A designed minibinder against A-type ATP synthase subunit E

A phenylalanine, standing out from a helix rich in lysine and arginine, marked the site on this target, subunit E of the A-type ATP synthase from Thermoplasmata. The starting design was a helical minibinder of 63 residues.

Target sequence: MTVEKIINRIKRDASETVKQIIKEAEEKAKGIIEEAKEEARGEAKKIIEDGRKQAENIRRIHVSRANQDAQRRIMNIKEEFIERCFARAVEKLQNLSGDEYKKIVATLIEKARRTLDGDIIAYISRDEDEEILKNYDIPVKGRIEAIGGVILQSKDGSKRIDNTFEGVLSRRKPVIRTIIGKILFTGVE

Starting binder sequence: SRRERRRRLAEEFIETFAEAVLELILAAFVDPDSLIDVFRRLRSRYPGPFDQALDVIPAFSSS

This is the structural model for those sequences.
Amino acid sequence: MTVEKIINRIKRDASETVKQIIKEAEEKAKGIIEEAKEEARGEAKKIIEDGRKQAENIRRIHVSRANQDAQRRIMNIKEEFIERCFARAVEKLQNLSGDEYKKIVATLIEKARRTLDGDIIAYISRDEDEEILKNYDIPVKGRIEAIGGVILQSKDGSKRIDNTFEGVLSRRKPVIRTIIGKILFTGVE
Amino acid sequence: SRRERRRRLAEEFIETFAEAVLELILAAFVDPDSLIDVFRRLRSRYPGPFDQALDVIPAFSSS
Repeated sequence: MTVEKIINRIKRDASETVKQIIKEAEEKAKGIIEEAKEEARGEAKKIIEDGRKQAENIRRIHVSRANQDAQRRIMNIKEEFIERCFARAVEKLQNLSGDEYKKIVATLIEKARRTLDGDIIAYISRDEDEEILKNYDIPVKGRIEAIGGVILQSKDGSKRIDNTFEGVLSRRKPVIRTIIGKILFTGVE
Repeated sequence: SRRERRRRLAEEFIETFAEAVLELILAAFVDPDSLIDVFRRLRSRYPGPFDQALDVIPAFSSS
């Protein structure tokens, strides 16, 4: 065995040891990289999932707001429709005349008499009202601008009832609107 | 135009129900306690809900 053969064996054994050290280091580095990749994939998945949940929450909020806006618009349209029905009905009320007008005004006078104490005076809106009031012995003290009906007042001025068509309609409009809304848009009751 | 046709349909519905509104107004003037009876009669004359009025009058439809 020559000295050269011994040196070559030592060099070969050292080379194999170096290869083994490098191989183990490469395996450890690969493990670190794979663990880092798996961690990064987990983080990315969490970010995507959180983003998807946030997008769904935002969508729910927008759908809720859109529904509320739509309901408000529908209510406004229903209110406008009812108001236009009222306006057309008031036009028809302006043309009310003859015995039907007299019956309505007489009834309003009778109701006011049950409420007012003592002697009563009246303000009229139409020439026909004077004849009606005569049947109740109520003096006419003046005239007013109205589409119909009368104002009734105690003689001492302490109490006044506006039984003009405008006055009565103004007081009853909320109840009438509720009924019209039920007939037009909800059906029963 | 489409808008003009929708407006004419809306006005036809308004005219149809203006007579019912007048009847309610006159009942409210004379005898407010009779409003329930007037309501029942009008409901019988106009059966079912008119939610479909919103579909026939496109101004009420959301885009």

All structures and effects on binding came from computational prediction, and none was measured. Each mutant was made from and compared with the baseline, the best design up to that point. Below, residues numbered up to 63 are the binder's, and higher numbers are the target's.

1. E19→A with L26→F rendered the binder less potent in predicted binding. E19 had packed against target K92 and formed a salt bridge with it, whereas alanine hardly reached it. F26 met target I104, as leucine had, while nearby I25 and F29 lost contact with target F86 and L93, respectively. Either substitution could have been responsible, and neither was kept.

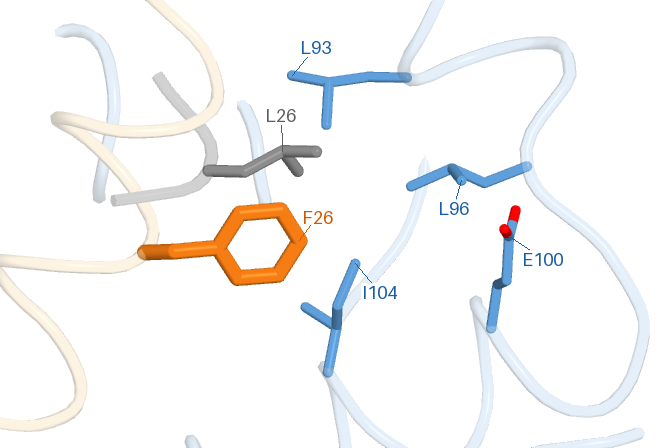
L26→F near target L93, L96 and I104, with the old side chain gray, the new one orange and target residues blue. Only one of the repeated predictions is pictured each time, with dashes for its possible hydrogen bonds; the text follows the consensus of the predictions, so the two can differ.

2. With F29→W, the modelled complex seemed more loosely bound. F29, near the end of helix 1, had occupied a hydrophobic pocket formed by target L93, I104, F165, V168 and L169. Tryptophan kept the backbone hydrogen bond to target K111 but lay against L108, K111 and R172 instead, suggesting that it was too bulky for the pocket.

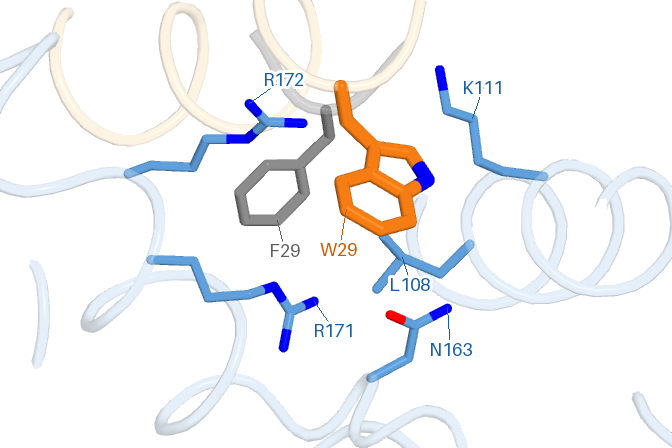
F29→W near target L108, K111 and R172, with the old binder laid onto the new pose.

3. For E19→G with F50→L, the prediction was that binding stayed about flat. Glycine gave up the salt bridge to target K92, and loop residue 50 lost its packing and backbone hydrogen bond with target L184. Both sets of contacts appeared dispensable, although they did not explain why this pair fared better than mutant 1. The baseline stood.

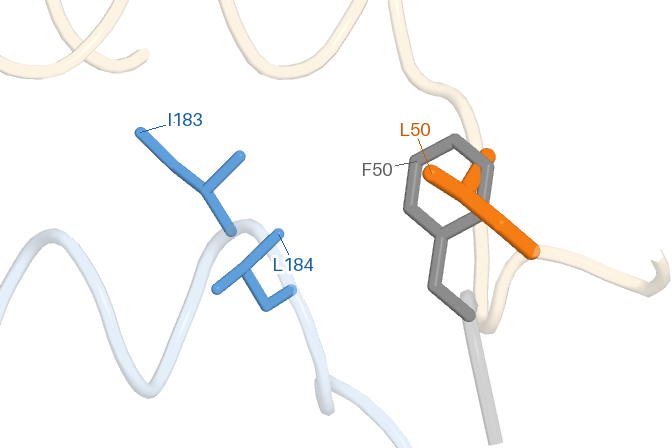
F50→L beside target I183 and L184.

4. L22→A with F39→A lowered the binder's predicted potency. L22 had packed against target K92 and L93, whereas alanine met R88, A89 and K92 in a shifted pose. On helix 2, residue 39 lost its hold on target I179, K182 and I183. Removing hydrophobic bulk was the likely cost, but the two positions could not be separated.

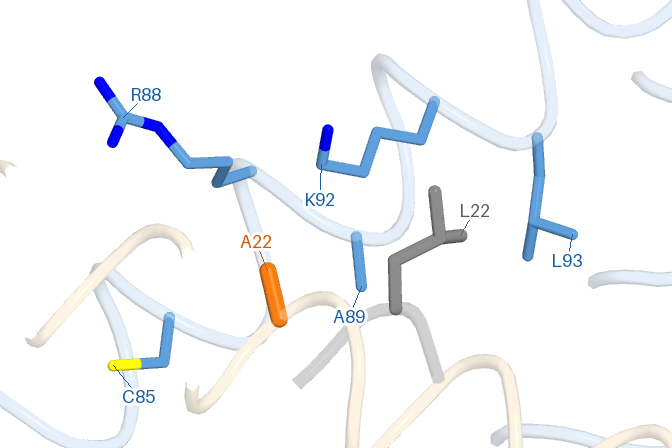
L22→A among target R88, A89, K92 and L93.

5. With L24→P, the computed complex seemed far more loosely bound. L24 had rested against target I179 and I180, and the mutant could not be placed reliably. Proline lacks the backbone hydrogen needed within a helix, so it probably distorted helix 1 as well as removing that packing.

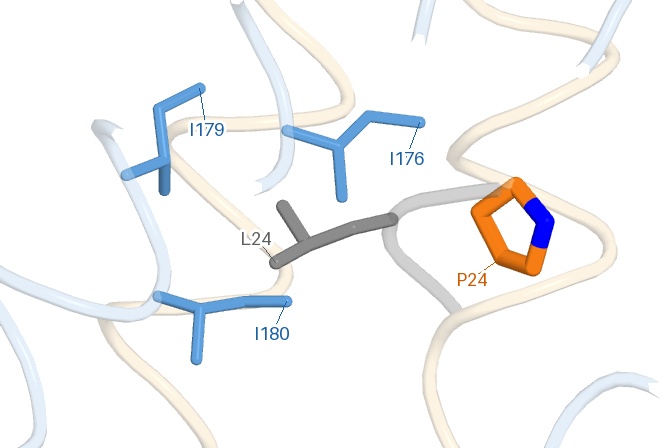
L24→P laid onto the earlier pose, near target I176, I179 and I180.

6. The call for I14→F with A28→V was that predicted binding went down. I14 had fitted among target F81, R84 and C85, and A28 against R172 and I176. Both substitutions added bulk to the contact face of helix 1. Crowding was plausible, but the mutant's position was too uncertain to show it.

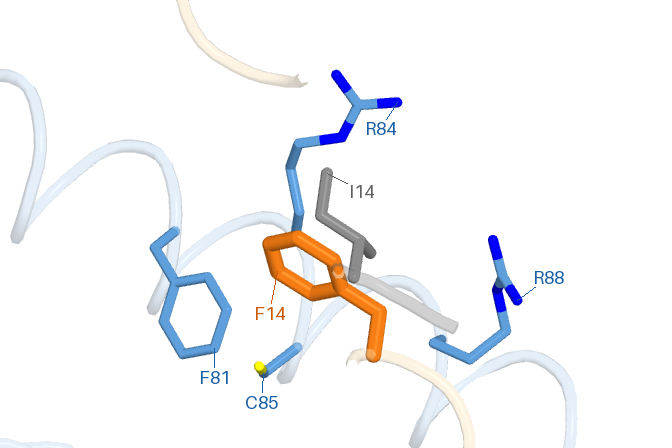
I14→F with target F81, R84, C85 and R88.

7. E15→R rendered the binder far less potent in the prediction. E15, on helix 1, had formed salt bridges with target R88 and K92. No dependable binding mode emerged for the mutant, probably because arginine brought a positive charge to an already positive patch.

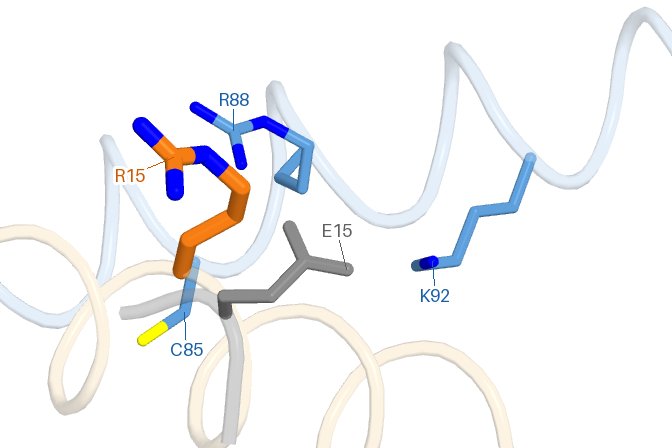
E15→R laid onto the earlier pose, near target R88 and K92.

8. With F39→W, the modelled complex seemed about as tightly bound as before. Tryptophan retained the contacts with target I179 and I183 but lost the one with K182. The larger ring was apparently accommodated without benefit, and it was not carried forward.

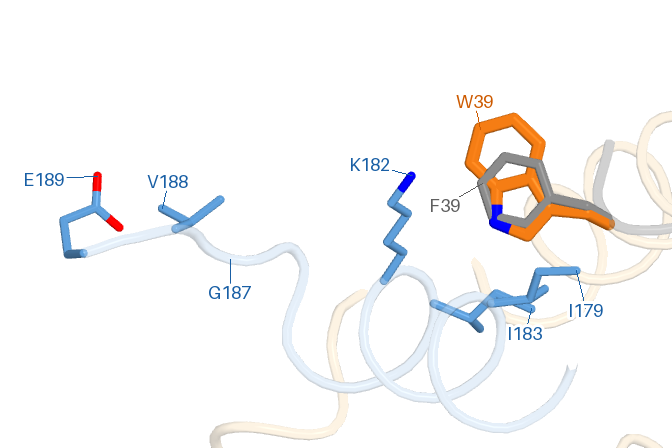
F39→W beside target I179, K182 and I183.

9. For I14→V, E15→Q and D51→N together, predicted binding fell sharply. Valine shortened a side chain that had packed against target F81, R84 and C85, and glutamine removed the charge paired with R88 and K92. D51, on helix 3, had made no lasting target contact. Without a trustworthy pose, the loss could not be traced to any one substitution.

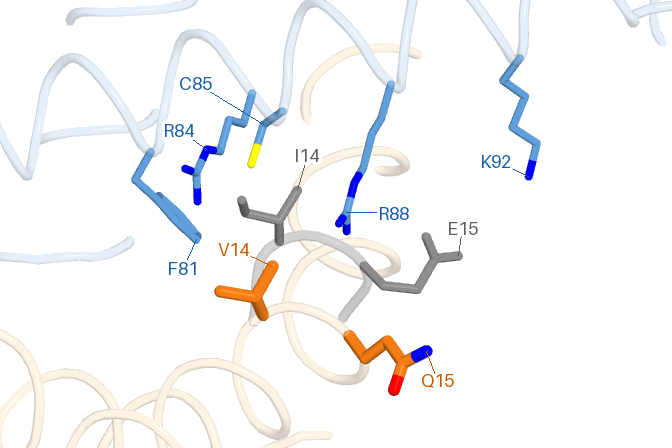
I14→V and E15→Q with target F81, R84, C85, R88 and K92.

10. L24→A, D31→N and F50→W left the binder far less potent in predicted binding. L24 had engaged target I179 and I180, F50 had engaged L184, and loop residue D31 had only grazed K111. The mutant's placement was unresolved. As in mutant 5, loss of L24 was a possible cause, although the other substitutions might have contributed.

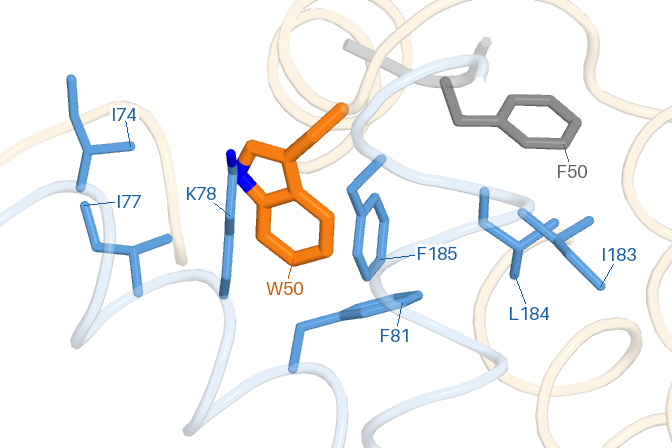
F50→W with target F81, I183, L184 and F185.

11. With E15→N, the computed complex seemed more tightly bound, and this mutant became the baseline. A hydrogen bond to target R88 replaced the salt bridges to R88 and K92. Along the same helix, F13 gained packing against target L184, and F17 against I180. The shorter, neutral side chain may have let helix 1 settle differently, without the repulsion expected of arginine.

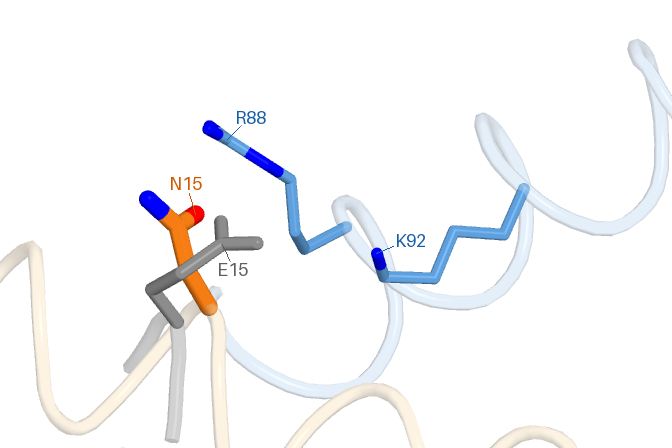
E15→N beside target R88 and K92.

12. The call for I25→M with F29→L was that predicted binding went up, and both were kept. In the baseline, I25 had packed only against target L169, but the longer, flexible methionine also reached F86 and A89. Leucine at 29 stayed against target F165, V168 and L169, exchanged L93 for I104, and lost the backbone hydrogen bond to K111. Lying a helical turn apart, the two side chains may have shared the hydrophobic groove better, although neither was tested alone.

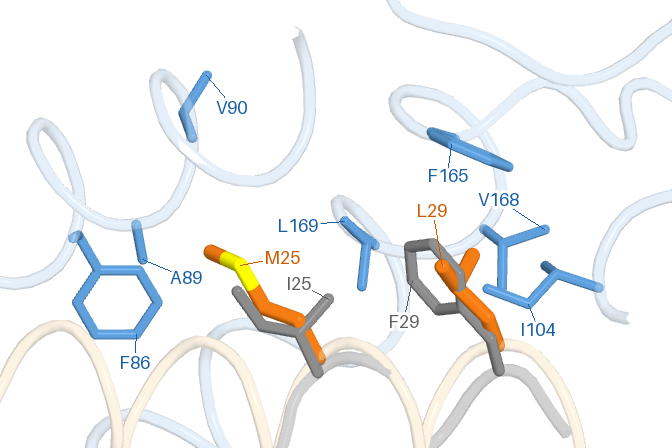
I25→M and F29→L among target F86, A89, I104, F165, V168 and L169.

13. N15→E, F39→Q and F60→L raised the binder's predicted potency, giving a new baseline. Glutamate restored the salt bridges to target R88 and K92. Q39 kept contact with target I179 but released K182 and I183, and binder R43 now packed against I183, giving up its hydrogen bond to the K182 backbone. On helix 3, L60 met target R84 as F60 had. Charge pairing may have helped in this setting, but asparagine had outperformed glutamate in mutant 11, so the gain could be assigned only to the combination.

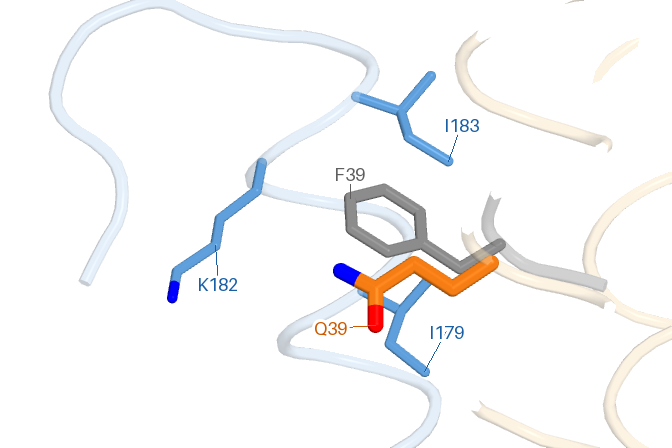
F39→Q beside target I179, K182 and I183.

14. With A10→R, I57→L and S63→A, the modelled complex seemed more loosely bound. A10 had only brushed target F81, whereas arginine put a like charge near R84. On helix 3, residue 57 left target I77 and F81 for K78, and L54 also lost I77. Residue 63 made no steady contact in either form. Repulsion and disturbed packing were both plausible causes.

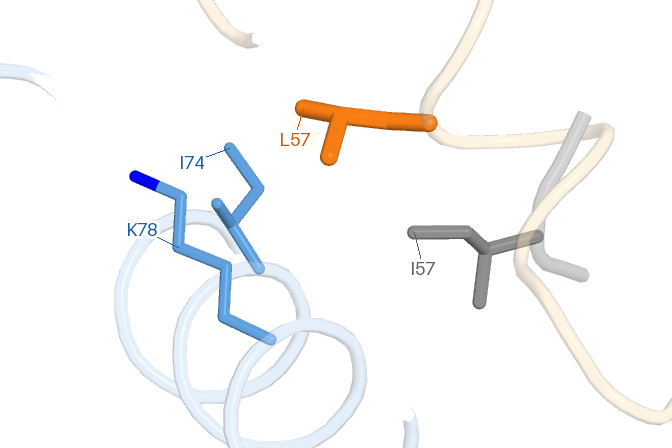
I57→L near target I74 and K78, with the old binder laid onto the new pose.

15. For A10→R, I14→V and E19→D, predicted binding was down. R10 found no stable partner on the target, while V14 retained F81 and R84 and added C85. The shorter aspartate kept the salt bridge to target K92 but no longer packed against it. Elsewhere, I57 lost target I77 and F81, and R43 lost I183, so part of the cost may have been indirect.

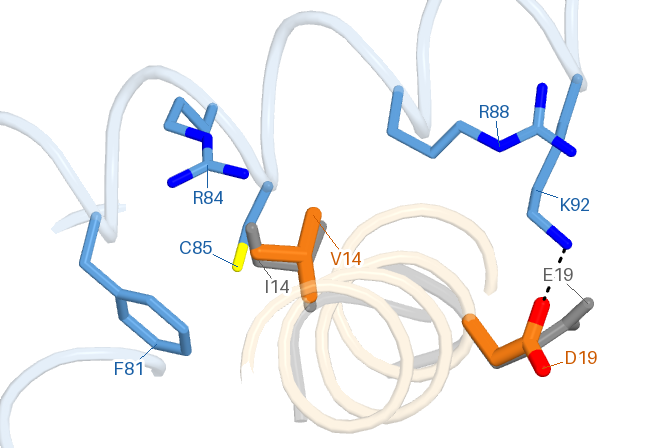
I14→V and E19→D with target F81, R84, C85 and K92.

16. M25→I, R43→A and F50→R rendered the binder less potent in the prediction. Isoleucine kept target F86 and L169 but traded A89 for L93, and neighbouring L29 lost L169. Alanine at 43 scarcely reached target I183. R50 lay against target F185, giving up the packing and backbone hydrogen bond with L184. Since mutant 3 had tolerated that last loss, it was unlikely to be the whole explanation.

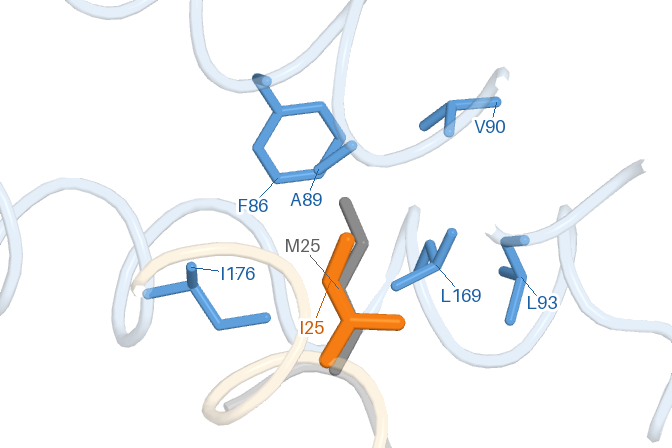
M25→I among target F86, A89, L93 and L169.

The best design was mutant 13, which had a confidently modelled interface and was predicted to bind far better than the start. It carried I25→M, F29→L, F39→Q and F60→L, with position 15 back at glutamate.

Final binder sequence: SRRERRRRLAEEFIETFAEAVLELMLAALVDPDSLIDVQRRLRSRYPGPFDQALDVIPALSSS

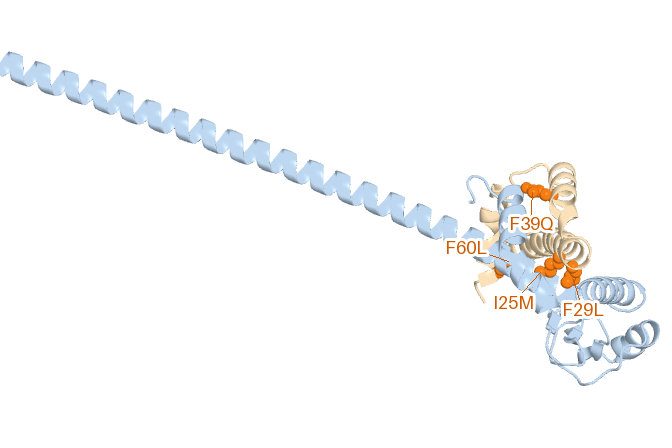
The final complex, with the target pale blue, the binder pale orange and side chains that differ from the start as orange spheres.

The predictions favored a continuous hydrophobic face on binder helix 1. F13, I14 and F17 gathered around target F81, while V21, L22, L24, M25 and L29 covered the groove lined by target F86, L93, F165, L169 and I180. The preferred pairing there was flexible methionine at 25 with medium-sized leucine at 29. Opposite target R88 and K92, glutamate or asparagine suited position 15, whereas the salt bridge from 19 appeared optional. On the flanks, position 39 accepted an aromatic ring or glutamine, and the best design kept isoleucine at 57 against target I77 and F81.

The clearest things to avoid, by prediction, were proline at 24, arginine at 15 and tryptophan at 29. Alanine at 22 or 24, arginine at 10, and the replacements tried for I14 and I57 were also disfavored, though only in combination with other substitutions.